The binder covers a patch of S-adenosylmethionine decarboxylase from a Candidatus Woesearchaeota archaeon, where a helix lies beside an exposed strand. The surface is rich in glutamate and lysine, with a few hydrophobic side chains among them. All structures and outcomes here are computed, and no binding has been measured in an experiment.

Target sequence: MQGAYLIGHVETKDKKLLKSASSIRAAICKVCGVMGFRIVGEKCYTFDAPPGVTYCFILSQSHFIIHTWPEESKIFFDLFTCGEEVNAERLIETISKEFKGKVGKIRRIGYK

Starting binder: MKKYIITARVRPHEDEKGKFVLFTLVLQLLDEKGKVIDEAGIAKRVEKKSLEEAEKEAEELVEELKEQVEDEEMRKALPELLEAAKKEVKKLVS

Predicted starting complex, target first:
Amino acid sequence: MQGAYLIGHVETKDKKLLKSASSIRAAICKVCGVMGFRIVGEKCYTFDAPPGVTYCFILSQSHFIIHTWPEESKIFFDLFTCGEEVNAERLIETISKEFKGKVGKIRRIGYK
Amino acid sequence: MKKYIITARVRPHEDEKGKFVLFTLVLQLLDEKGKVIDEAGIAKRVEKKSLEEAEKEAEELVEELKEQVEDEEMRKALPELLEAAKKEVKKLVS
């Protein structure tokens, strides 16, 4: 496989995680550590009204993007990977643990 | 001809607030060459007290996952995924 997106949702009631860029960063750093992803760059934006965080991580051969929606108690994520197959079970297990929520609505979109 | 893979994991964990269990259920559809061509998954932290409560949680998660699954072969795999999840739950009490 030359590349794929994995997208999904997290439902969580942790209000600090939903509104804090630093909390999102800490959670993603742990996920990347478990998955073996190397972060090489990052950029975030924190919204005030309505509150939320958009956090973009550039990985050595990929990207990982997080959007929080505190009013909905939801986090949206997408992960693009090149060349390597991502272990989906390990990914969503780790995301569920670190984001303290339920991960679902998983979709896989592949390139040829 | 399509094939599928089911994965059910129920793993104990602990943090500052106490013990919990991570449910991880994944269903993958493969093509003839063994490549993953479709995927559905759900993962959740669960603080459950009893076997019955944990088995009910597995039922609820598979039912929710069913809403995501459109492929008929993947839908046929859902009962097997549920049974695998219940087997994993029973290992927690053994």

The 94-residue minibinder lays its three-stranded sheet against the target's helix, around Glu89, Ile92 and Glu93. Its third strand pairs with the target's strand through a backbone hydrogen bond from binder Ala43 to target Val103, while its first helix reaches target Lys102 and Lys105. Each round alters the best design so far, called the baseline, and is compared with it.

## Round 1

R11Y/E64K comes out far behind in the prediction. Binder Arg11, on the first strand, forms a salt bridge with target Glu93, and Glu64, on the first helix, forms one with target Lys102. The variant has no reliable pose. Removing one charge pair and making the other repulsive plausibly outweighs any relief from Glu64's proximity to target Glu11.

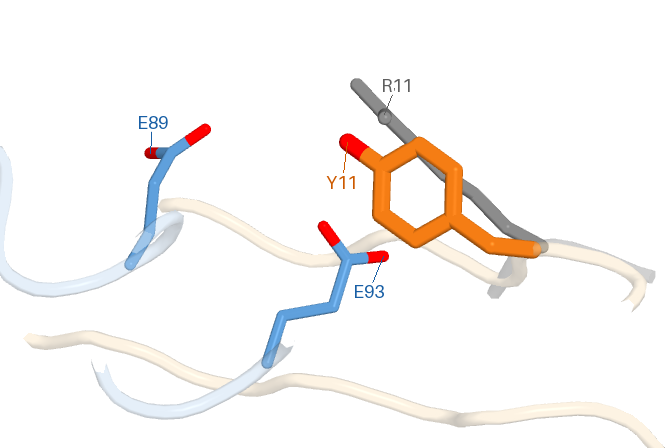
R11Y overlaid on the baseline pose near target Glu89 and Glu93, with the old side chain gray, the new one orange and target residues blue. Only one of the repeated predictions is pictured each time, with dashes for its possible hydrogen bonds; the description keeps to bonds found in a majority of the models.

## Round 2

V26T/A43L ranks far lower. Binder Val26, on the second strand, rests against target Glu89 and Ile92, and Ala43 also touches Ile92. The model cannot place the variant with confidence. Threonine makes a hydrophobic contact more polar, while leucine may be too large where the two backbones meet.

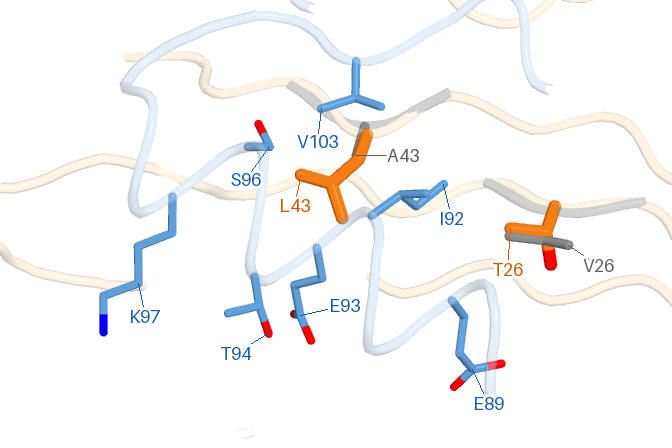
A43L and V26T overlaid on the baseline pose, near target Glu89, Ile92 and Val103.

## Round 3

R45Y/E52K comes out far ahead and becomes the baseline. On the binder's third strand, Arg45 touches only target Lys100. Tyr45 lies against both Lys97 and Lys100, and makes hydrogen bonds involving backbone with target Ser96 and Gly101. An aromatic ring probably suits the lysines' hydrocarbon stems better than another positive charge does. Position 52, in the first helix, makes no lasting target contact before or after, though its contribution is not isolated.

Elsewhere, binder Asp15 gains a salt bridge to target Lys100 and Thr24 a hydrogen bond to target Glu93, while Leu22 leaves target Lys97.

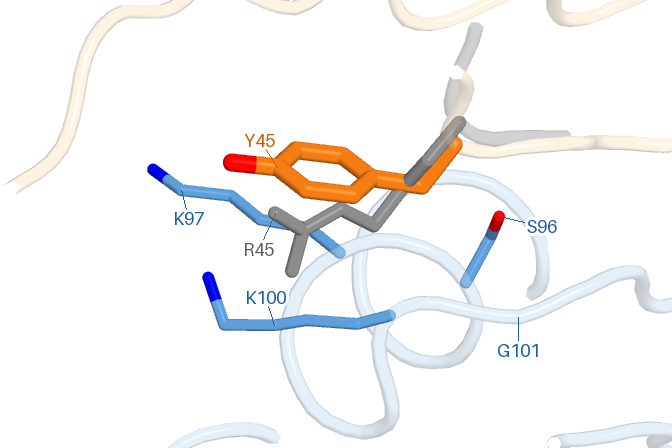
R45Y with target Ser96, Lys97, Lys100 and Gly101.

## Round 4

With H13Q/A43M, the design falls far behind. In the baseline, first-strand His13 rests on target Lys97 and Ala43 on target Ile92, but the variant yields no dependable pose. Methionine may crowd the strand pairing, and losing the histidine ring could add to the cost.

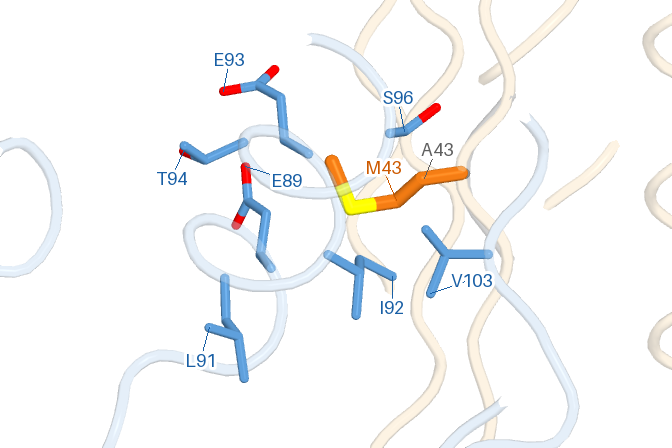
A43M overlaid on the baseline pose, near target Ile92, Ser96 and Val103.

## Round 5

D15E/E47P ranks much lower. Binder Asp15, on the first strand, pairs with target Lys100, whereas Glu15 holds no steady contact despite its identical charge, suggesting that length matters. Loop position 47 has no regular target contact in either form, though proline could distort the binder's backbone just beyond Tyr45.

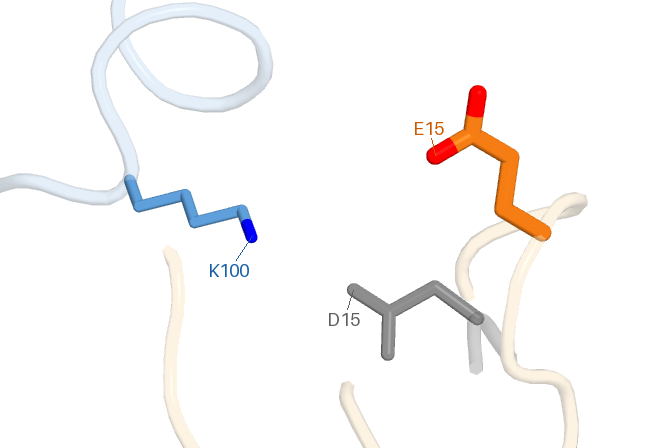
D15E beside target Lys100.

## Round 6

L22V/E39I comes out ahead in the prediction, and both changes are carried forward. Second-strand Val22 touches target Glu93, as the leucine does. On the third strand, Ile39 gives up the glutamate's salt bridge with target Arg108, but stays against that residue and adds target Ala88. Hydrophobic packing may be worth more here than an exposed charge pair.

The binder also gains contacts from Val26 to target Ile92 and from Val36 to target Glu85, plus a backbone hydrogen bond between Val36 and target Arg108. Thr24 loses its hydrogen bond to target Glu93.

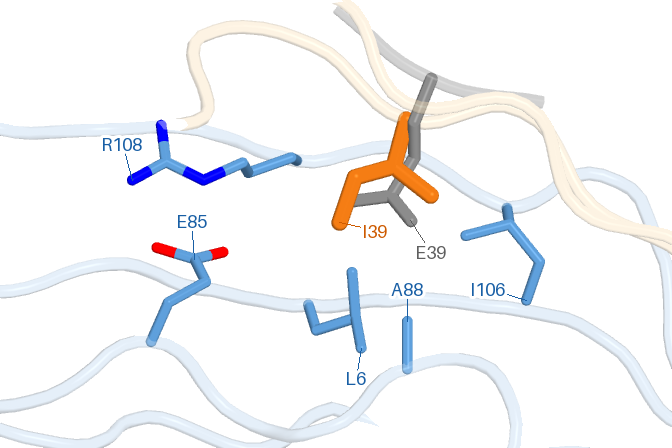
E39I with target Glu85, Ala88 and Arg108.

## Round 7

R9L/K44E leaves the design far behind the baseline. Binder Arg9, on the first strand, now forms a salt bridge with target Glu93, and third-strand Lys44 lies along target Lys102. No trustworthy pose emerges for the variant. Leucine cannot replace the charge pair, which may matter more than any attraction between Glu44 and the target's lysine.

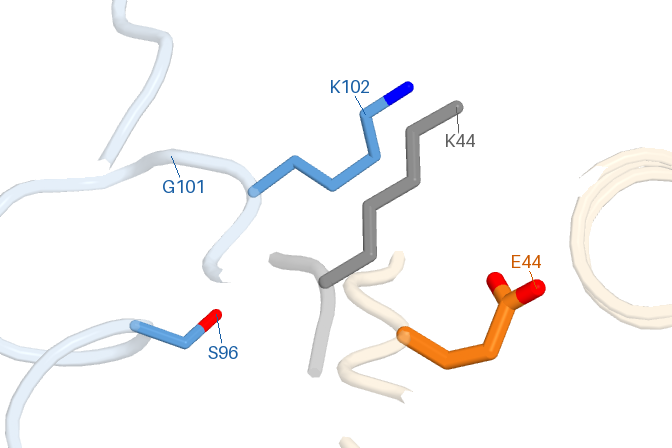
K44E overlaid on the baseline pose, near target Ser96, Gly101 and Lys102.

## Round 8

V22T/I42V ranks about level, and the baseline stays. Binder Thr22 keeps the valine's contact with target Glu93 and adds a hydrogen bond to it. On the third strand, Ile42 packs against target Lys102, but the shorter Val42 only grazes that area. Binder His13 also leaves target Lys97, Tyr45 loses its bond to target Ser96, and Glu64 is no longer near the like charge of target Glu11. The gains and losses may cancel.

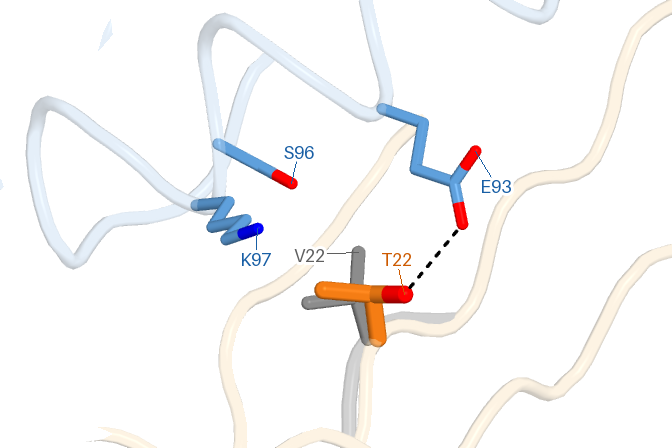
V22T with target Glu93, Ser96 and Lys97.

## Round 9

The prediction puts F20Y/A43T far behind. Second-strand position 20 has no steady target contact with either ring. Thr43 keeps the alanine's contacts with target Ile92 and Val103, and also reaches target Glu93 and Ser96. Binder Arg9 gains a salt bridge to target Glu89 and Thr24 a hydrogen bond to target Glu93, but His13, Asp15 and Val22 lose their holds on target Lys97, Lys100 and Glu93, respectively. Even this modest enlargement may prop the sheet away from the end of the target's helix.

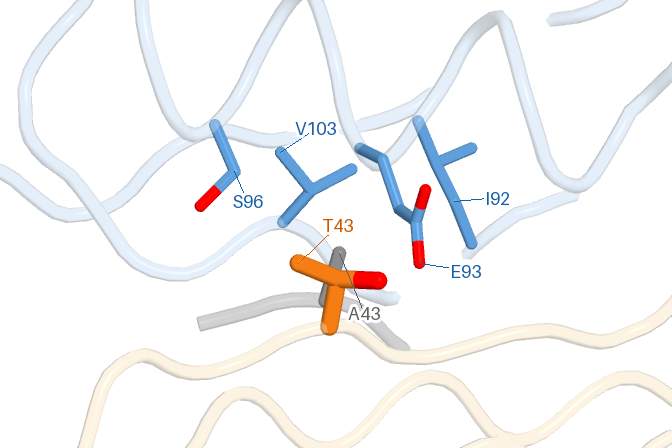
A43T with target Ile92, Glu93, Ser96 and Val103.

## Round 10

Q28H/A43F ranks far lower. Binder Gln28, on the second strand, only brushes target Glu89, whereas Ala43 sits directly against target Ile92. The variant's placement is uncertain, and crowding by the phenylalanine ring seems the likelier cause.

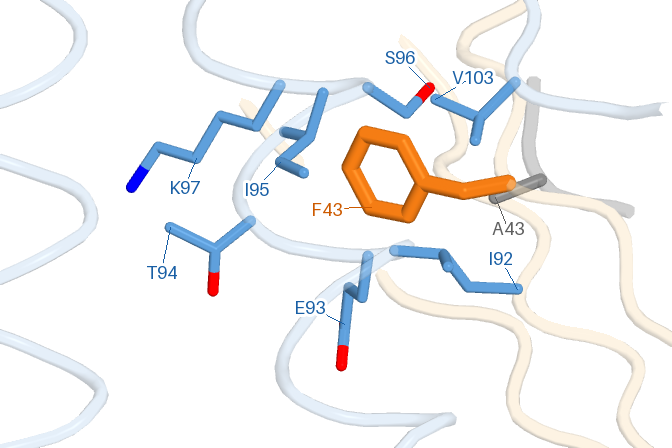
A43F overlaid on the baseline pose, near target Ile92, Ser96 and Val103.

## Round 11

V22K/T24Y also comes out far behind. Binder Val22 touches target Glu93, and its second-strand neighbour Thr24 nestles among target Glu89, Ile92 and Glu93. The variant has no convincing pose. Lysine could in principle pair with glutamate, but two much longer side chains probably cannot fit between sheet and helix.

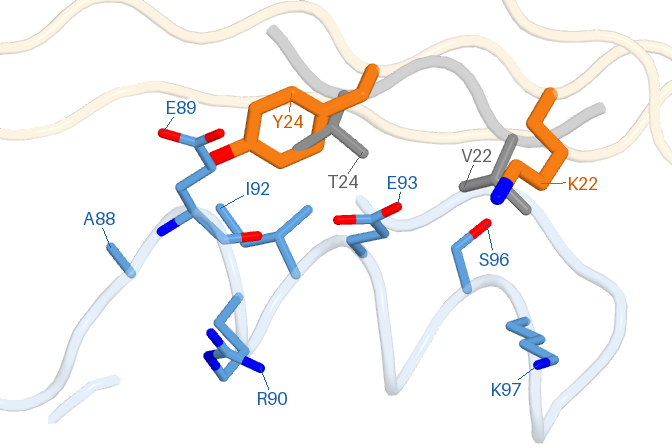
T24Y and V22K with target Glu89, Ile92, Glu93 and Lys97.

## Round 12

For A43F/K44H, the ranking is much lower. These adjacent binder residues meet target Ile92, Val103 and Lys102 in the baseline, and the model finds no reliable arrangement once they change. Phenylalanine has now fared poorly with two different partners, which supports crowding at position 43 and leaves histidine's effect unclear.

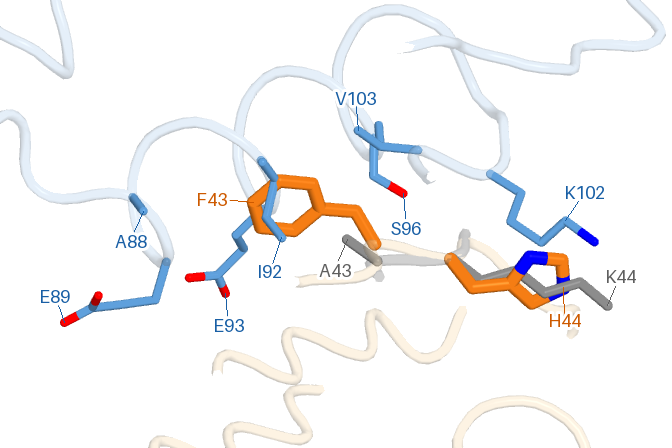
A43F and K44H overlaid on the baseline pose, near target Ile92, Lys102 and Val103.

## Round 13

R9Y/A43L trails far behind in the prediction. Tyrosine removes the charge that binder Arg9 offers target Glu93, and leucine adds bulk where Ala43 meets target Ile92. Either could explain why no confident complex emerges.

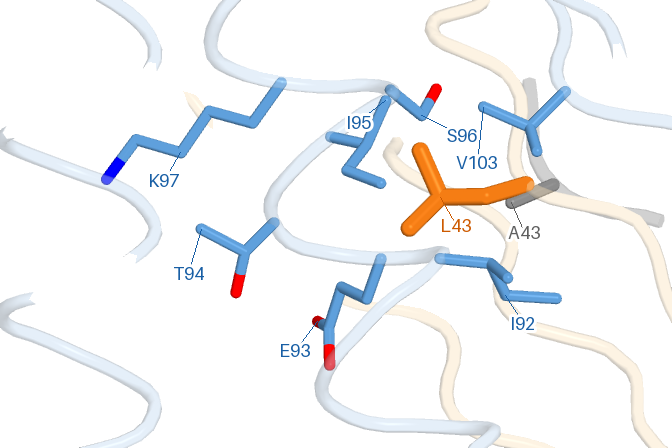
A43L overlaid on the baseline pose, near target Ile92, Ser96 and Val103.

## Round 14

Q28I/K35L ranks far below the baseline. Binder Gln28 makes only glancing contact with target Glu89, as does loop residue Lys35 with target Lys112. The variant nonetheless lacks a dependable pose, a result these marginal contacts do not explain.

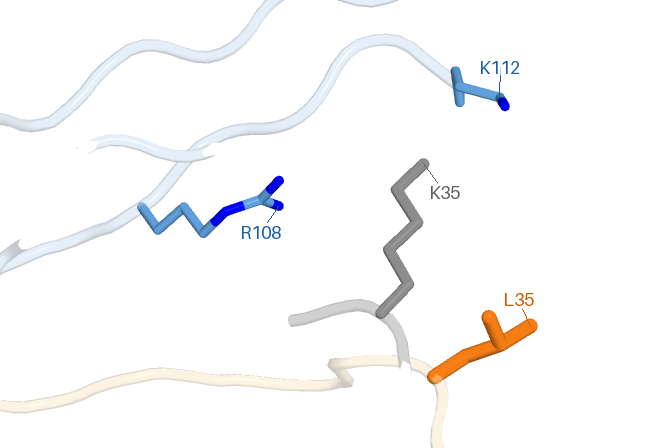
K35L overlaid on the baseline pose, near target Arg108 and Lys112.

## Round 15

G41A/E64T comes out far behind. Third-strand Gly41 lightly touches target Ile92 and the stretch from Val103 to Ile106, while Glu64 pairs with target Lys102. In the variant the binder shifts, so that Ala41 meets target Ile65 and Thr64 grazes target Phe47. Binder Asp15, Val26 and Ile39 lose their contacts with target Lys100, Ile92 and Ala88, respectively. An added methyl group in a tight space, the lost salt bridge, or both may drive the move.

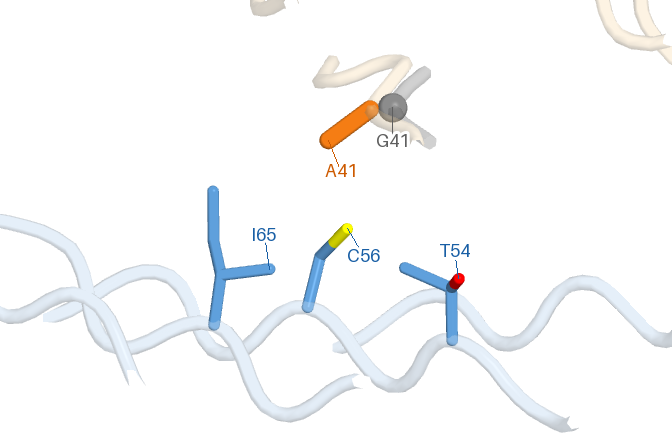
G41A with the old binder overlaid on the new pose, near target Thr54, Cys56 and Ile65.

## Round 16

With T24I/I42K, the design ranks far lower. Binder Thr24 normally sits between the target's Glu89 and Glu93, against Ile92, and Ile42 rests on target Lys102. The variant cannot be placed reliably. Isoleucine may be too bulky for the first site, and lysine brings like charges together at the second.

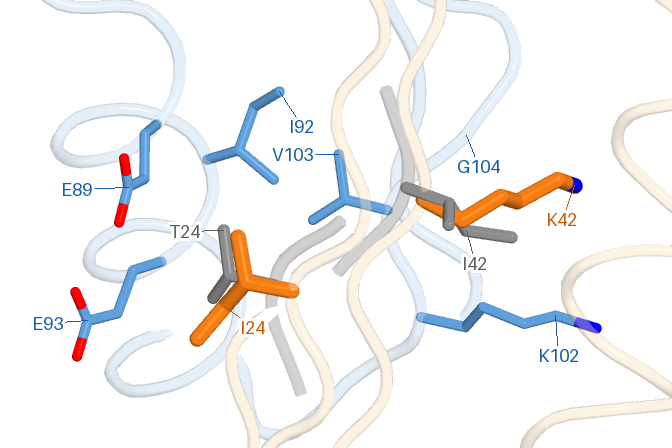
I42K and T24I with target Glu89, Ile92, Glu93 and Lys102.

## Round 17

F20P/L25Q falls far behind in the prediction. Binder Phe20 has no steady target contact and Leu25 scarcely reaches target Ile92, yet the variant has no secure pose. Both lie on the second strand, so the binder's own fold may suffer: proline interrupts sheet hydrogen bonding, and glutamine replaces a hydrophobic side chain.

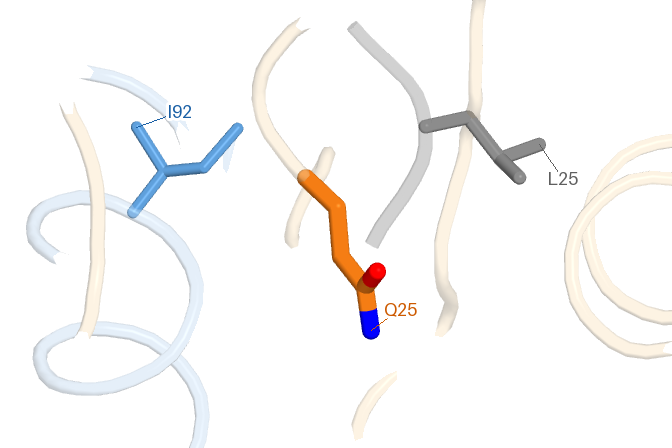
L25Q overlaid on the baseline pose, near target Ile92.

## What the target asks of a binder

The best design is the baseline set in round 6, carrying L22V/E39I/R45Y/E52K. It ranks far higher than the start, and its interface is predicted with confidence.

Final binder: MKKYIITARVRPHEDEKGKFVVFTLVLQLLDEKGKVIDIAGIAKYVEKKSLKEAEKEAEELVEELKEQVEDEEMRKALPELLEAAKKEVKKLVS

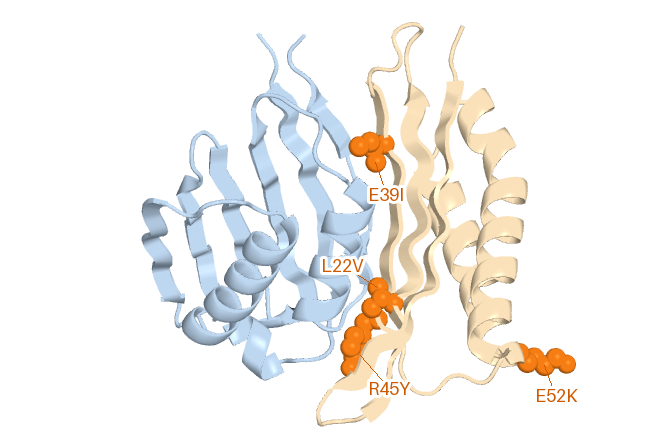
The final complex, with the target pale blue, the binder pale orange and side chains that differ from the start as orange spheres.

Because changes came in pairs, preferences at single positions remain inferences. The predictions favor a close fit around target Ile92 and Val103, with binder Ala43 and Gly41 kept small and Thr24 and Val26 compact. On either side, they favor an aromatic Tyr45 against target Lys97 and Lys100, and a hydrophobic Ile39 against target Ala88 and Arg108. Around these, they favor complementary charges: binder Arg9 and Arg11 for target Glu93, Asp15 for Lys100 and Glu64 for Lys102. Position 22 appears to accept valine or threonine.

The main thing to avoid is bulk at the centre, since every variant enlarging binder position 43, 41 or 24 ranks far lower. The predictions also argue against removing those four charged residues, placing lysine at position 42 or 64 opposite target Lys102, and introducing proline in or beside the binder's sheet.